# Designing a minibinder against a PqqD family protein

A leucine on a helix, with threonine, arginine and glutamate nearby, marks the center of the site on this PqqD family protein from Streptomycetaceae. The target sequence may be one domain of the protein, and the binder has 85 residues. All structures and binding effects here are computed, and none is measured by experiment.

Target sequence: MNNPRARREGLRAKKTTDGRLAVYDEHTEQGHLLSPLSATVFHLADGTRTLTDLTEAATHTHPTADTTLIRLALTELNTAHLLDTPAQESPADG

Starting binder: NKKKLLERVFSFKFTLRAKAKKAKRRKAERRLKREKNRFVSRATSLLTKGGYEYDITEEEPEYDEEEGIVTLVVEVDIYKPVPLN

A model of the two together, with the target as the first chain:
Amino acid sequence: MNNPRARREGLRAKKTTDGRLAVYDEHTEQGHLLSPLSATVFHLADGTRTLTDLTEAATHTHPTADTTLIRLALTELNTAHLLDTPAQESPADG
Amino acid sequence: NKKKLLERVFSFKFTLRAKAKKAKRRKAERRLKREKNRFVSRATSLLTKGGYEYDITEEEPEYDEEEGIVTLVVEVDIYKPVPLN
């Protein structure tokens, strides 16, 4: 499993009042509103954490999270083009 | 006396947006629908393998003519059985 890394270049991000993250993609001129779990994963995915490490870190904020839900969050990020590693490689894709 | 109760553990809202002039609206809608279908297919596979129950609500694409933006929303409500003693 590769260590997921959220894309940082060409983006503007702003935290909303409910813990979500509004992300504007300067390349595509599209906005995305990430759920709180996906926002947490976006922040934590810096290329140094395995899926297991991401899950453990995310449970500090989201106690009910597990690897299934983290893979779902990564799937959202990948669909929104917010990962440096394309989705076809993700173990969640199989 | 054993029965299965479901507790909602996450609500996940997936929003896709694409900028499109009115003349290209339908093409943008089709692209977003393809991306949504890929997400839903993957999400349902993951949730089923993970032992989760879920409800997926898919909305029709909406077009904001003033901003030139197509928006498509999918909501995933995720449930886990509550163990009974």
């Amino acid at each position: 499993m590769n260590n997921p890394r959220a894309r940082r270049e060409g983006l503007r991000a702003k935290k909303t009042t409910d813990g979500r993250l509004a992300v504007y993609d300067e390349h595509t001129e599209q906005g995305h509103l990430l759920s709180p779990l996906s926002a947490t994963v976006f922040h934590l995915a810096d290329g140094t954490r395995t899926l297991t490490d991401l899950t453990e870190a995310a449970t500090h904020t989201h106690p009910t999270a597990d690897t299934t839900l983290i893979r779902l969050a990564l799937t959202e990020l990948n669909t929104a083009h917010l990962l440096d590693t394309p989705a076809q490689e993700s173990p969640a894709d199989g | 006396n054993k029965k299965k109760l479901l507790e909602r553990v996450f609500s996940f809202k997936f929003t896709l947006r694409a900028k499109a002039k009115k003349a290209k609206r339908r093409k943008a809608e089709r692209r977003l629908k393809r991306e949504k279908n890929r997400f839903v297919s993957r999400a349902t596979s993951l949730l089923t393998k993970g032992g989760y129950e879920y409800d997926i609500t898919e909305e029709e694409p909406e077009y904001d003519e003033e901003e030139g933006i197509v928006t498509l929303v999918v909501e995933v409500d995720i449930y886990k059985p509550v163990p009974l003693n």

That leucine is target L72, contacted at the start by binder F12, F39 and L47. Every edit is in the binder, and each mutant is compared with the parent sequence, the best design up to that point.

1. L46M replaces a leucine in the binder's first helix that rests against target R71. Predicted affinity decreases sharply. Methionine still reaches R71, so the contacts do not explain the loss, though a flexible, unbranched chain may fit less snugly.

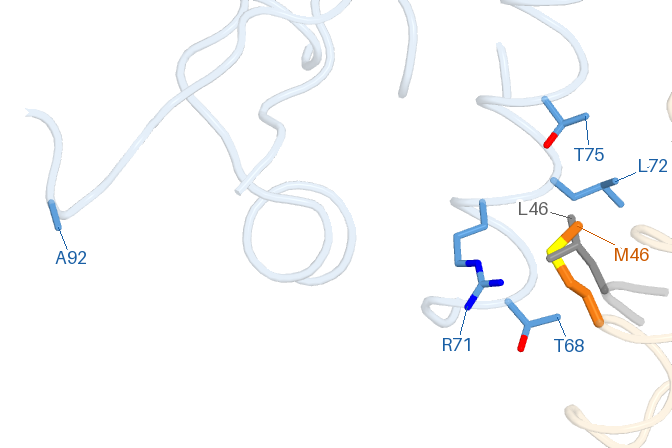
L46M near target R71 and L72, with the old side chain gray, the new one orange and target residues blue. Dashes in these pictures mark polar contacts in a single prediction; the text counts only contacts that most of the models share.

2. F39Y adds a hydroxyl to a ring on the same helix that lies across target L72, T75 and E76. Predicted affinity increases, and this mutant becomes the parent sequence. The pose shifts, with tyrosine touching target T75 and T79 and hydrogen bonding to N78. Binder S11 and T15 gain backbone hydrogen bonds, while binder K19 loses its salt bridge to target E29. A ring with a polar tip probably suits this partly polar surface.

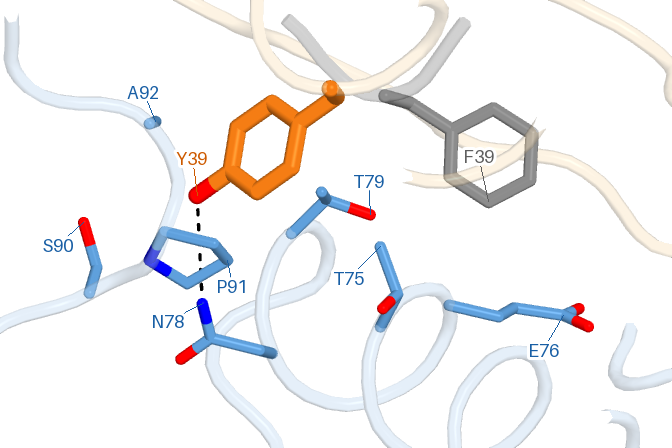
F39Y with target T75, E76, N78 and T79.

3. F12Y/R17S/A43G alters a first-strand ring touching target L37, L72 and A73, a second-strand arginine hydrogen bonded to target Q30, and a helix alanine grazing target L72. Predicted affinity is essentially unchanged, and the parent sequence stays. In a shifted pose, Y12 moves to target S35, while binder residues 15, 17 and 19 pair backbone to backbone with target L33, G31 and E29. This strand pairing may offset the lost hydrophobic contacts, but the edits cannot be judged separately.

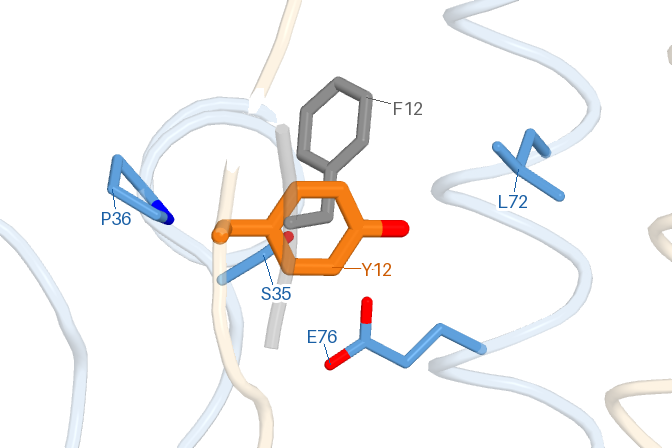
F12Y with target S35, L72 and E76, the old binder superimposed on the new pose.

4. F14P exchanges a loop phenylalanine that contacts target T75 and E76. The result is an increase in predicted affinity, and the edit is carried forward with F39Y. Proline keeps the E76 contact as the pose shifts. Binder Y39 now reaches target L72 and E76, and binder R42 meets T75, although several hydrogen bonds disappear. The smaller, rigid residue may steady the loop and let the helix settle closer.

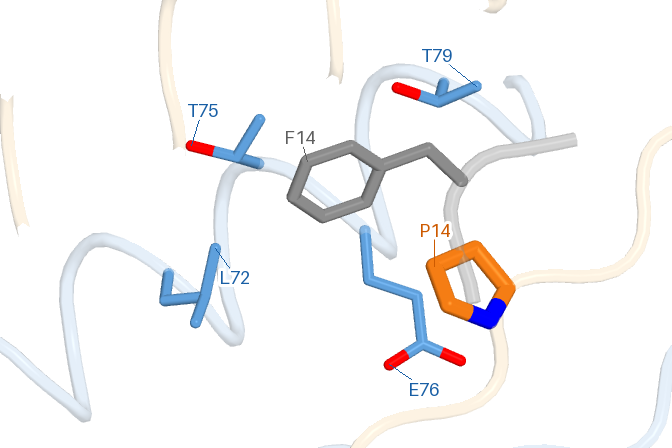
F14P with target L72, T75, E76 and T79.

5. I78P puts proline in the fifth strand, where isoleucine touches target L69. Predicted affinity decreases steeply, and the complex cannot be modelled reliably. Proline lacks the backbone NH used in sheet pairing, so the binder's fold may suffer.

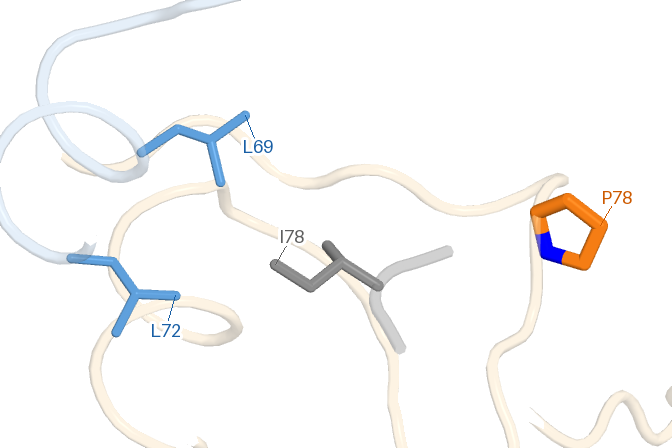
I78P with target L69 and L72, the mutant superimposed on the earlier design's pose.

6. F12Y, now alone, modifies the ring that contacts target L37, L72 and A73. A large decrease in predicted affinity follows. Tyrosine keeps L37 and L72 but trades A73 for S35, and binder Y39 loses target E76. The hydroxyl probably fits poorly in this hydrophobic pocket. Mutant 3 may have tolerated it because of its accompanying edits and different pose.

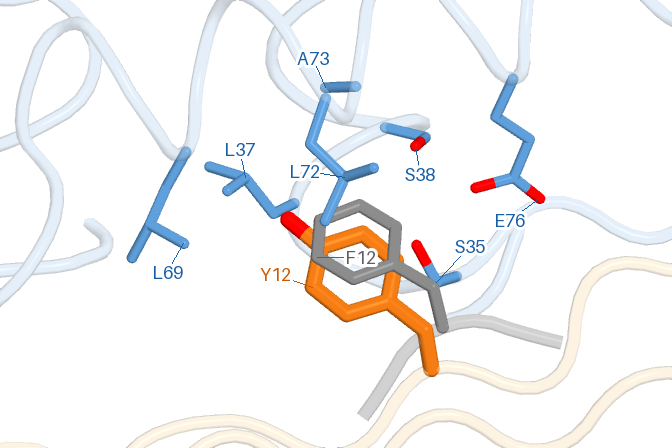
F12Y with target S35, L37, L72 and A73.

7. L46F enlarges the helix leucine, which in the current parent sequence touches both target R71 and L72. Predicted affinity decreases greatly. The ring retains only R71, suggesting that hydrophobicity is not enough here without leucine's shape.

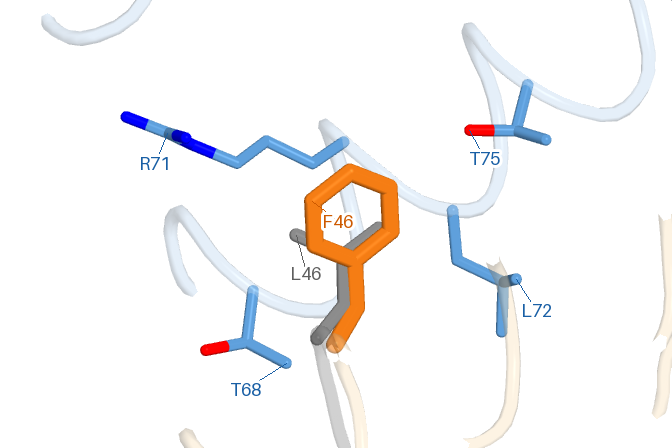
L46F with target T68, R71, L72 and T75.

8. Y39E substitutes an acid for the ring covering target L72, T75 and E76. For this mutant, predicted affinity decreases sharply. Glutamate only brushes T75, and in the shifted pose binder F10 leaves target T64 and A65 while binder F12 leaves L37. Losing the broad ring is the likely cause, perhaps worsened by negative charge near target E76.

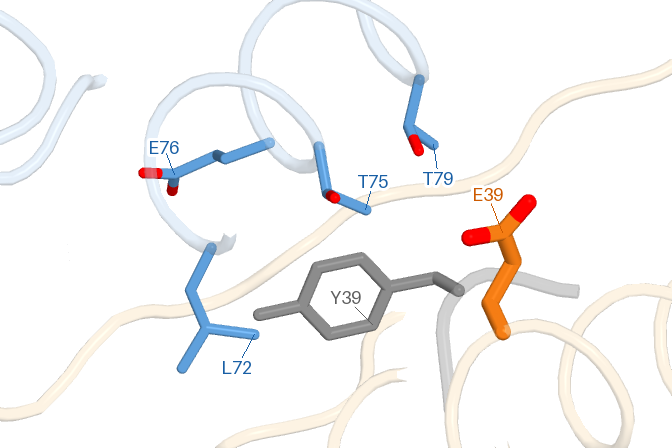
Y39E with target L72, T75, E76 and T79.

9. A20I/Y54V/L84E changes two loop positions and one in the third strand, none in sustained contact with the target. Predicted affinity decreases. The new residues also stay off the interface, so contacts offer no explanation. An effect on the binder's own fold is possible.

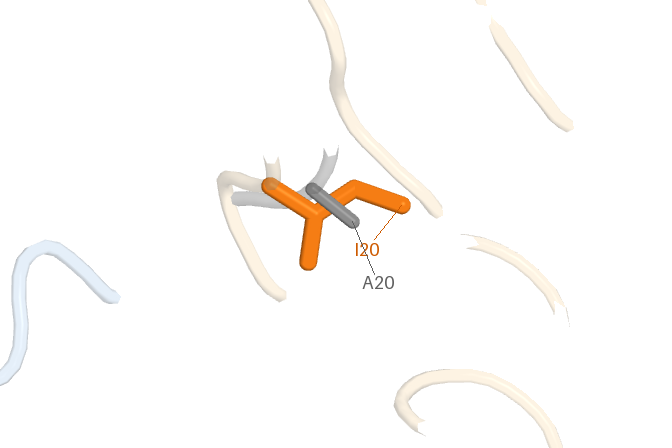
A20I, the old binder superimposed on the new pose, with no target residue near enough to draw.

10. A18S/R42Y/L46S replaces a strand alanine grazing target Q30, a helix arginine touching target T75 near the like charge of R71, and the leucine against target R71 and L72. Together they bring a large decrease in predicted affinity. S18 has no lasting contact, Y42 reaches target L72, and S46 merely skims target T68. Binder P14 and Y39 both lose target E76. Removing L46 plausibly contributes, though its share is not isolated.

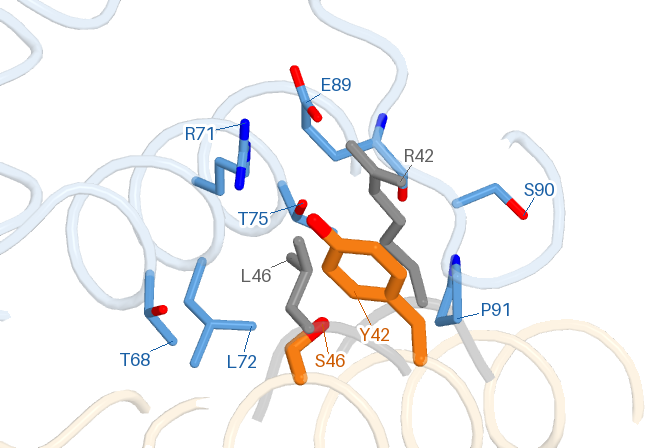
R42Y and L46S with target T68, R71, L72 and T75.

11. Y39H places a smaller, more polar ring at the position spanning target L72, T75 and E76. Predicted affinity decreases markedly, and no dependable binding pose emerges. Histidine may offer too little nonpolar surface to stand in for a six-membered ring.

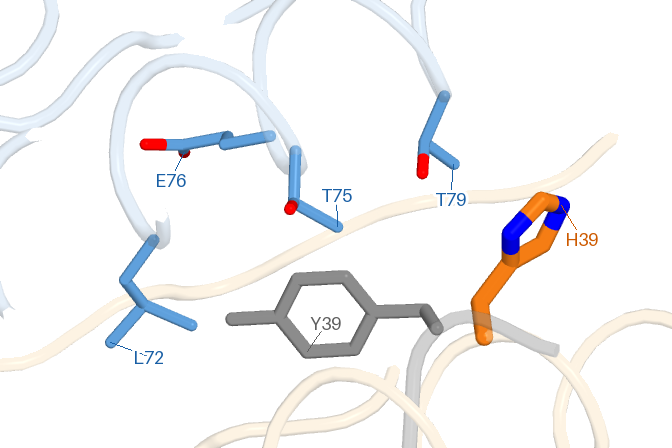
Y39H with target L72, T75, E76 and T79.

12. P14D replaces the loop proline resting against target E76. Here predicted affinity decreases steeply. Aspartate brings a negative charge close to E76, so repulsion is a likely cause, along with a looser loop.

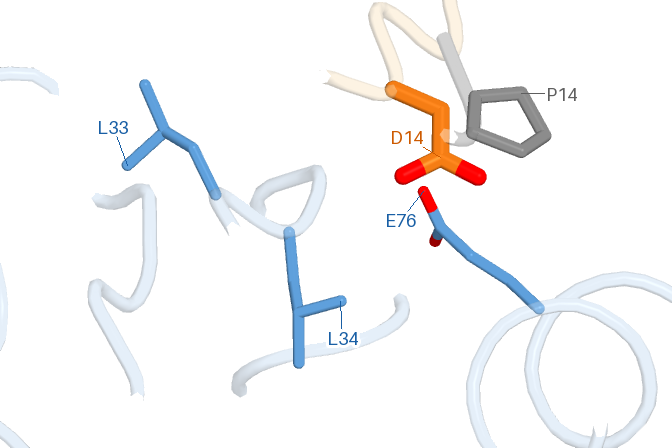
P14D with target L33, L34 and E76.

13. Y39T swaps the ring over target L72, T75 and E76 for a short, neutral side chain. The decrease in predicted affinity is large. Threonine makes only glancing contact with target T75 and T79, and binder F10 and F12 slip much as they do with Y39E. Since threonine is uncharged, the missing ring seems sufficient to unsettle the pose.

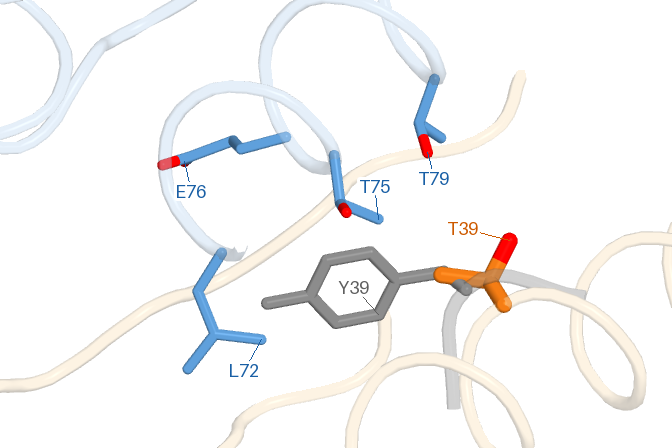
Y39T with target L72, T75, E76 and T79.

14. Y52F removes the hydroxyl from a loop tyrosine that hydrogen bonds to target D66 and lies against D66, T68 and L69. Predicted affinity decreases. Phenylalanine preserves the packing and loses only the hydrogen bond, which suggests that this bond contributes in its own right.

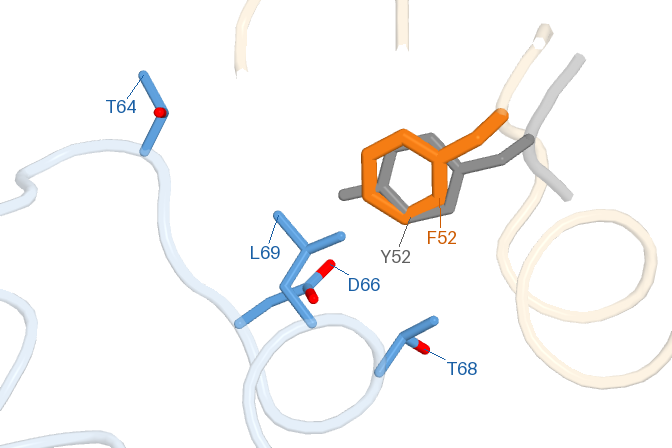
Y52F with target D66, T68 and L69.

15. L46R introduces a positive charge at the leucine contacting target R71 and L72. This gives a sharp decrease in predicted affinity. Arginine sits against the like-charged R71, and both it and binder Y39 lose target L72. Repulsion probably adds to a problem of shape, since neutral replacements also fare poorly.

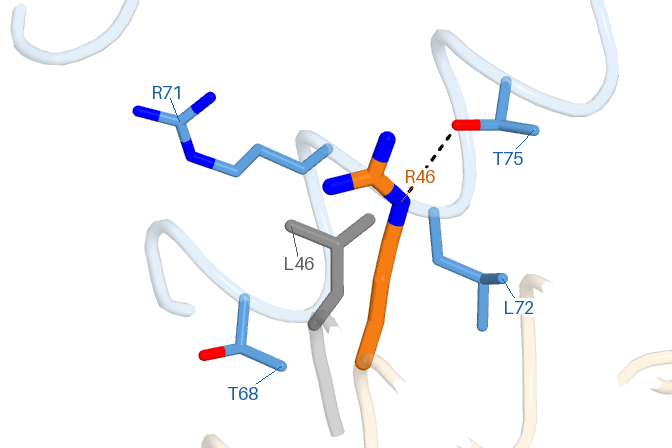
L46R with target T68, R71, L72 and T75.

16. Y39D puts a short acid in place of the tyrosine touching target L72, T75 and E76. Predicted affinity decreases greatly. Aspartate contacts only target T79, and the shifted pose draws binder F10 away from target T64, A65 and L69. Again, the ring appears to help position the whole binder.

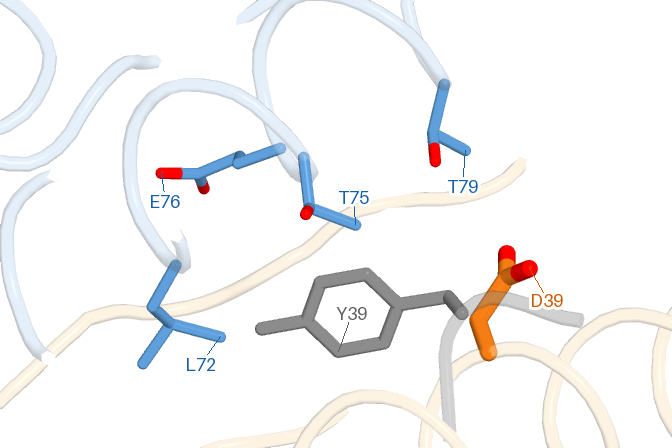
Y39D with target L72, T75, E76 and T79.

17. L47W/G50L/Y52N alters a helix leucine against target L72, a helix glycine just reaching target T68, and the tyrosine bonded to target D66. Predicted affinity decreases sharply, and the binder's placement becomes uncertain. Crowding at 47 and 50 or loss of the ring at 52 could each be responsible.

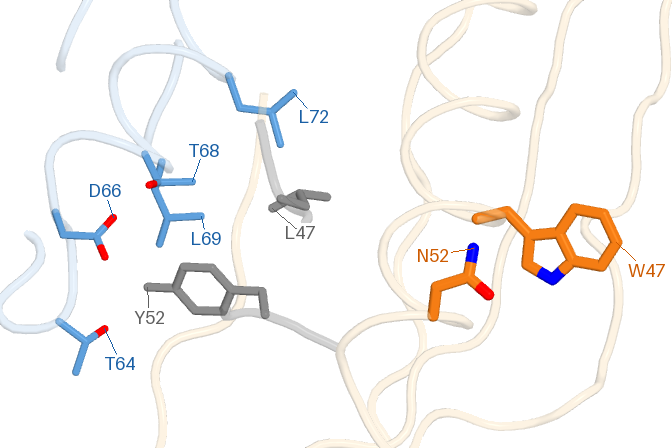
Y52N and L47W with target D66, T68, L69 and L72, the mutant superimposed on the earlier design's pose.

18. F10M/E35Q/K49E changes a first-strand ring touching target L37, H62, T64, A65 and L69, a helix glutamate grazing target T79 and H81, and a helix lysine with no lasting target contact. Predicted affinity increases, and all three edits are kept. M10 retains target L37 and L69, while Q35 hydrogen bonds to target Q30 and the backbone of T79. E49 lightly contacts target R71, and binder R42 no longer sits near that like charge. The new bonds and better charge matching may explain the gain, but no single edit can be credited.

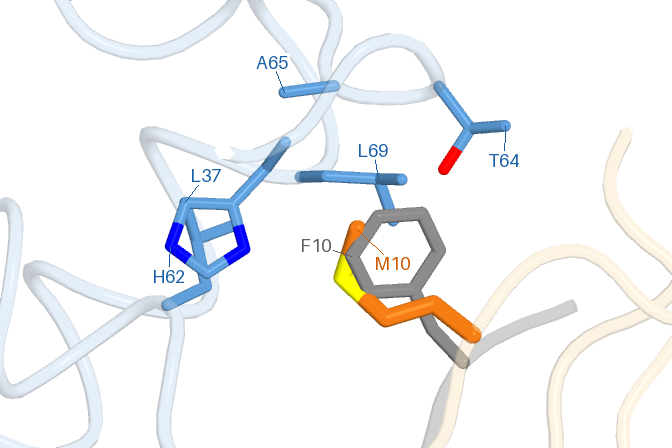
F10M with target L37, H62, T64, A65 and L69.

The best design overall is mutant 18, which carries F10M/F14P/E35Q/F39Y/K49E. Its predicted affinity is far higher than that of the starting binder, and its interface is modelled with confidence.

Final binder: NKKKLLERVMSFKPTLRAKAKKAKRRKAERRLKRQKNRYVSRATSLLTEGGYEYDITEEEPEYDEEEGIVTLVVEVDIYKPVPLN

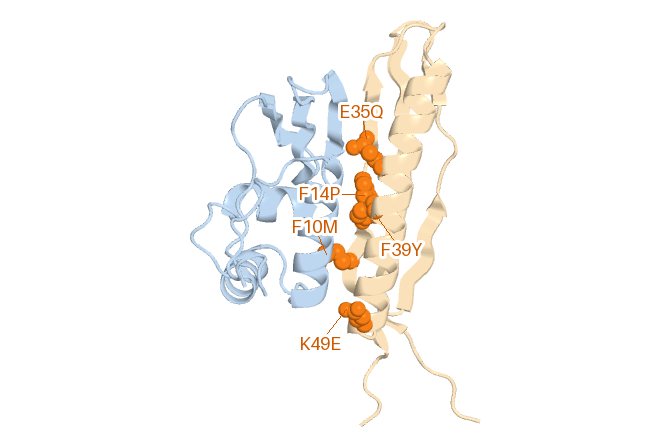
The whole final complex, with the target pale blue, the binder pale orange and side chains that differ from the start as orange spheres.

The predictions favor hydrophobic cover over target L37, L69, L72 and A73, supplied by binder M10, F12, L47 and I78. Binder position 39 needs a large aromatic ring across target L72, T75, E76 and T79, with tyrosine preferred to phenylalanine. Position 46 favors leucine against target R71, and position 14 favors proline beside target E76.

Polar contacts frame this core. Binder Y52 does best with its hydroxyl available for target D66. In the final model, the backbones of binder T15 and R17 also pair with target L33 and G31, and binder Q35 bonds to target Q30 and T79, though these contacts are not tested in isolation.

The predictions argue against acids facing target E76, added positive charge against target R71, and smaller polar residues at binder position 39. They also disfavor replacing leucine at 46, adding a hydroxyl at 12 on its own, and putting proline in the strand at 78.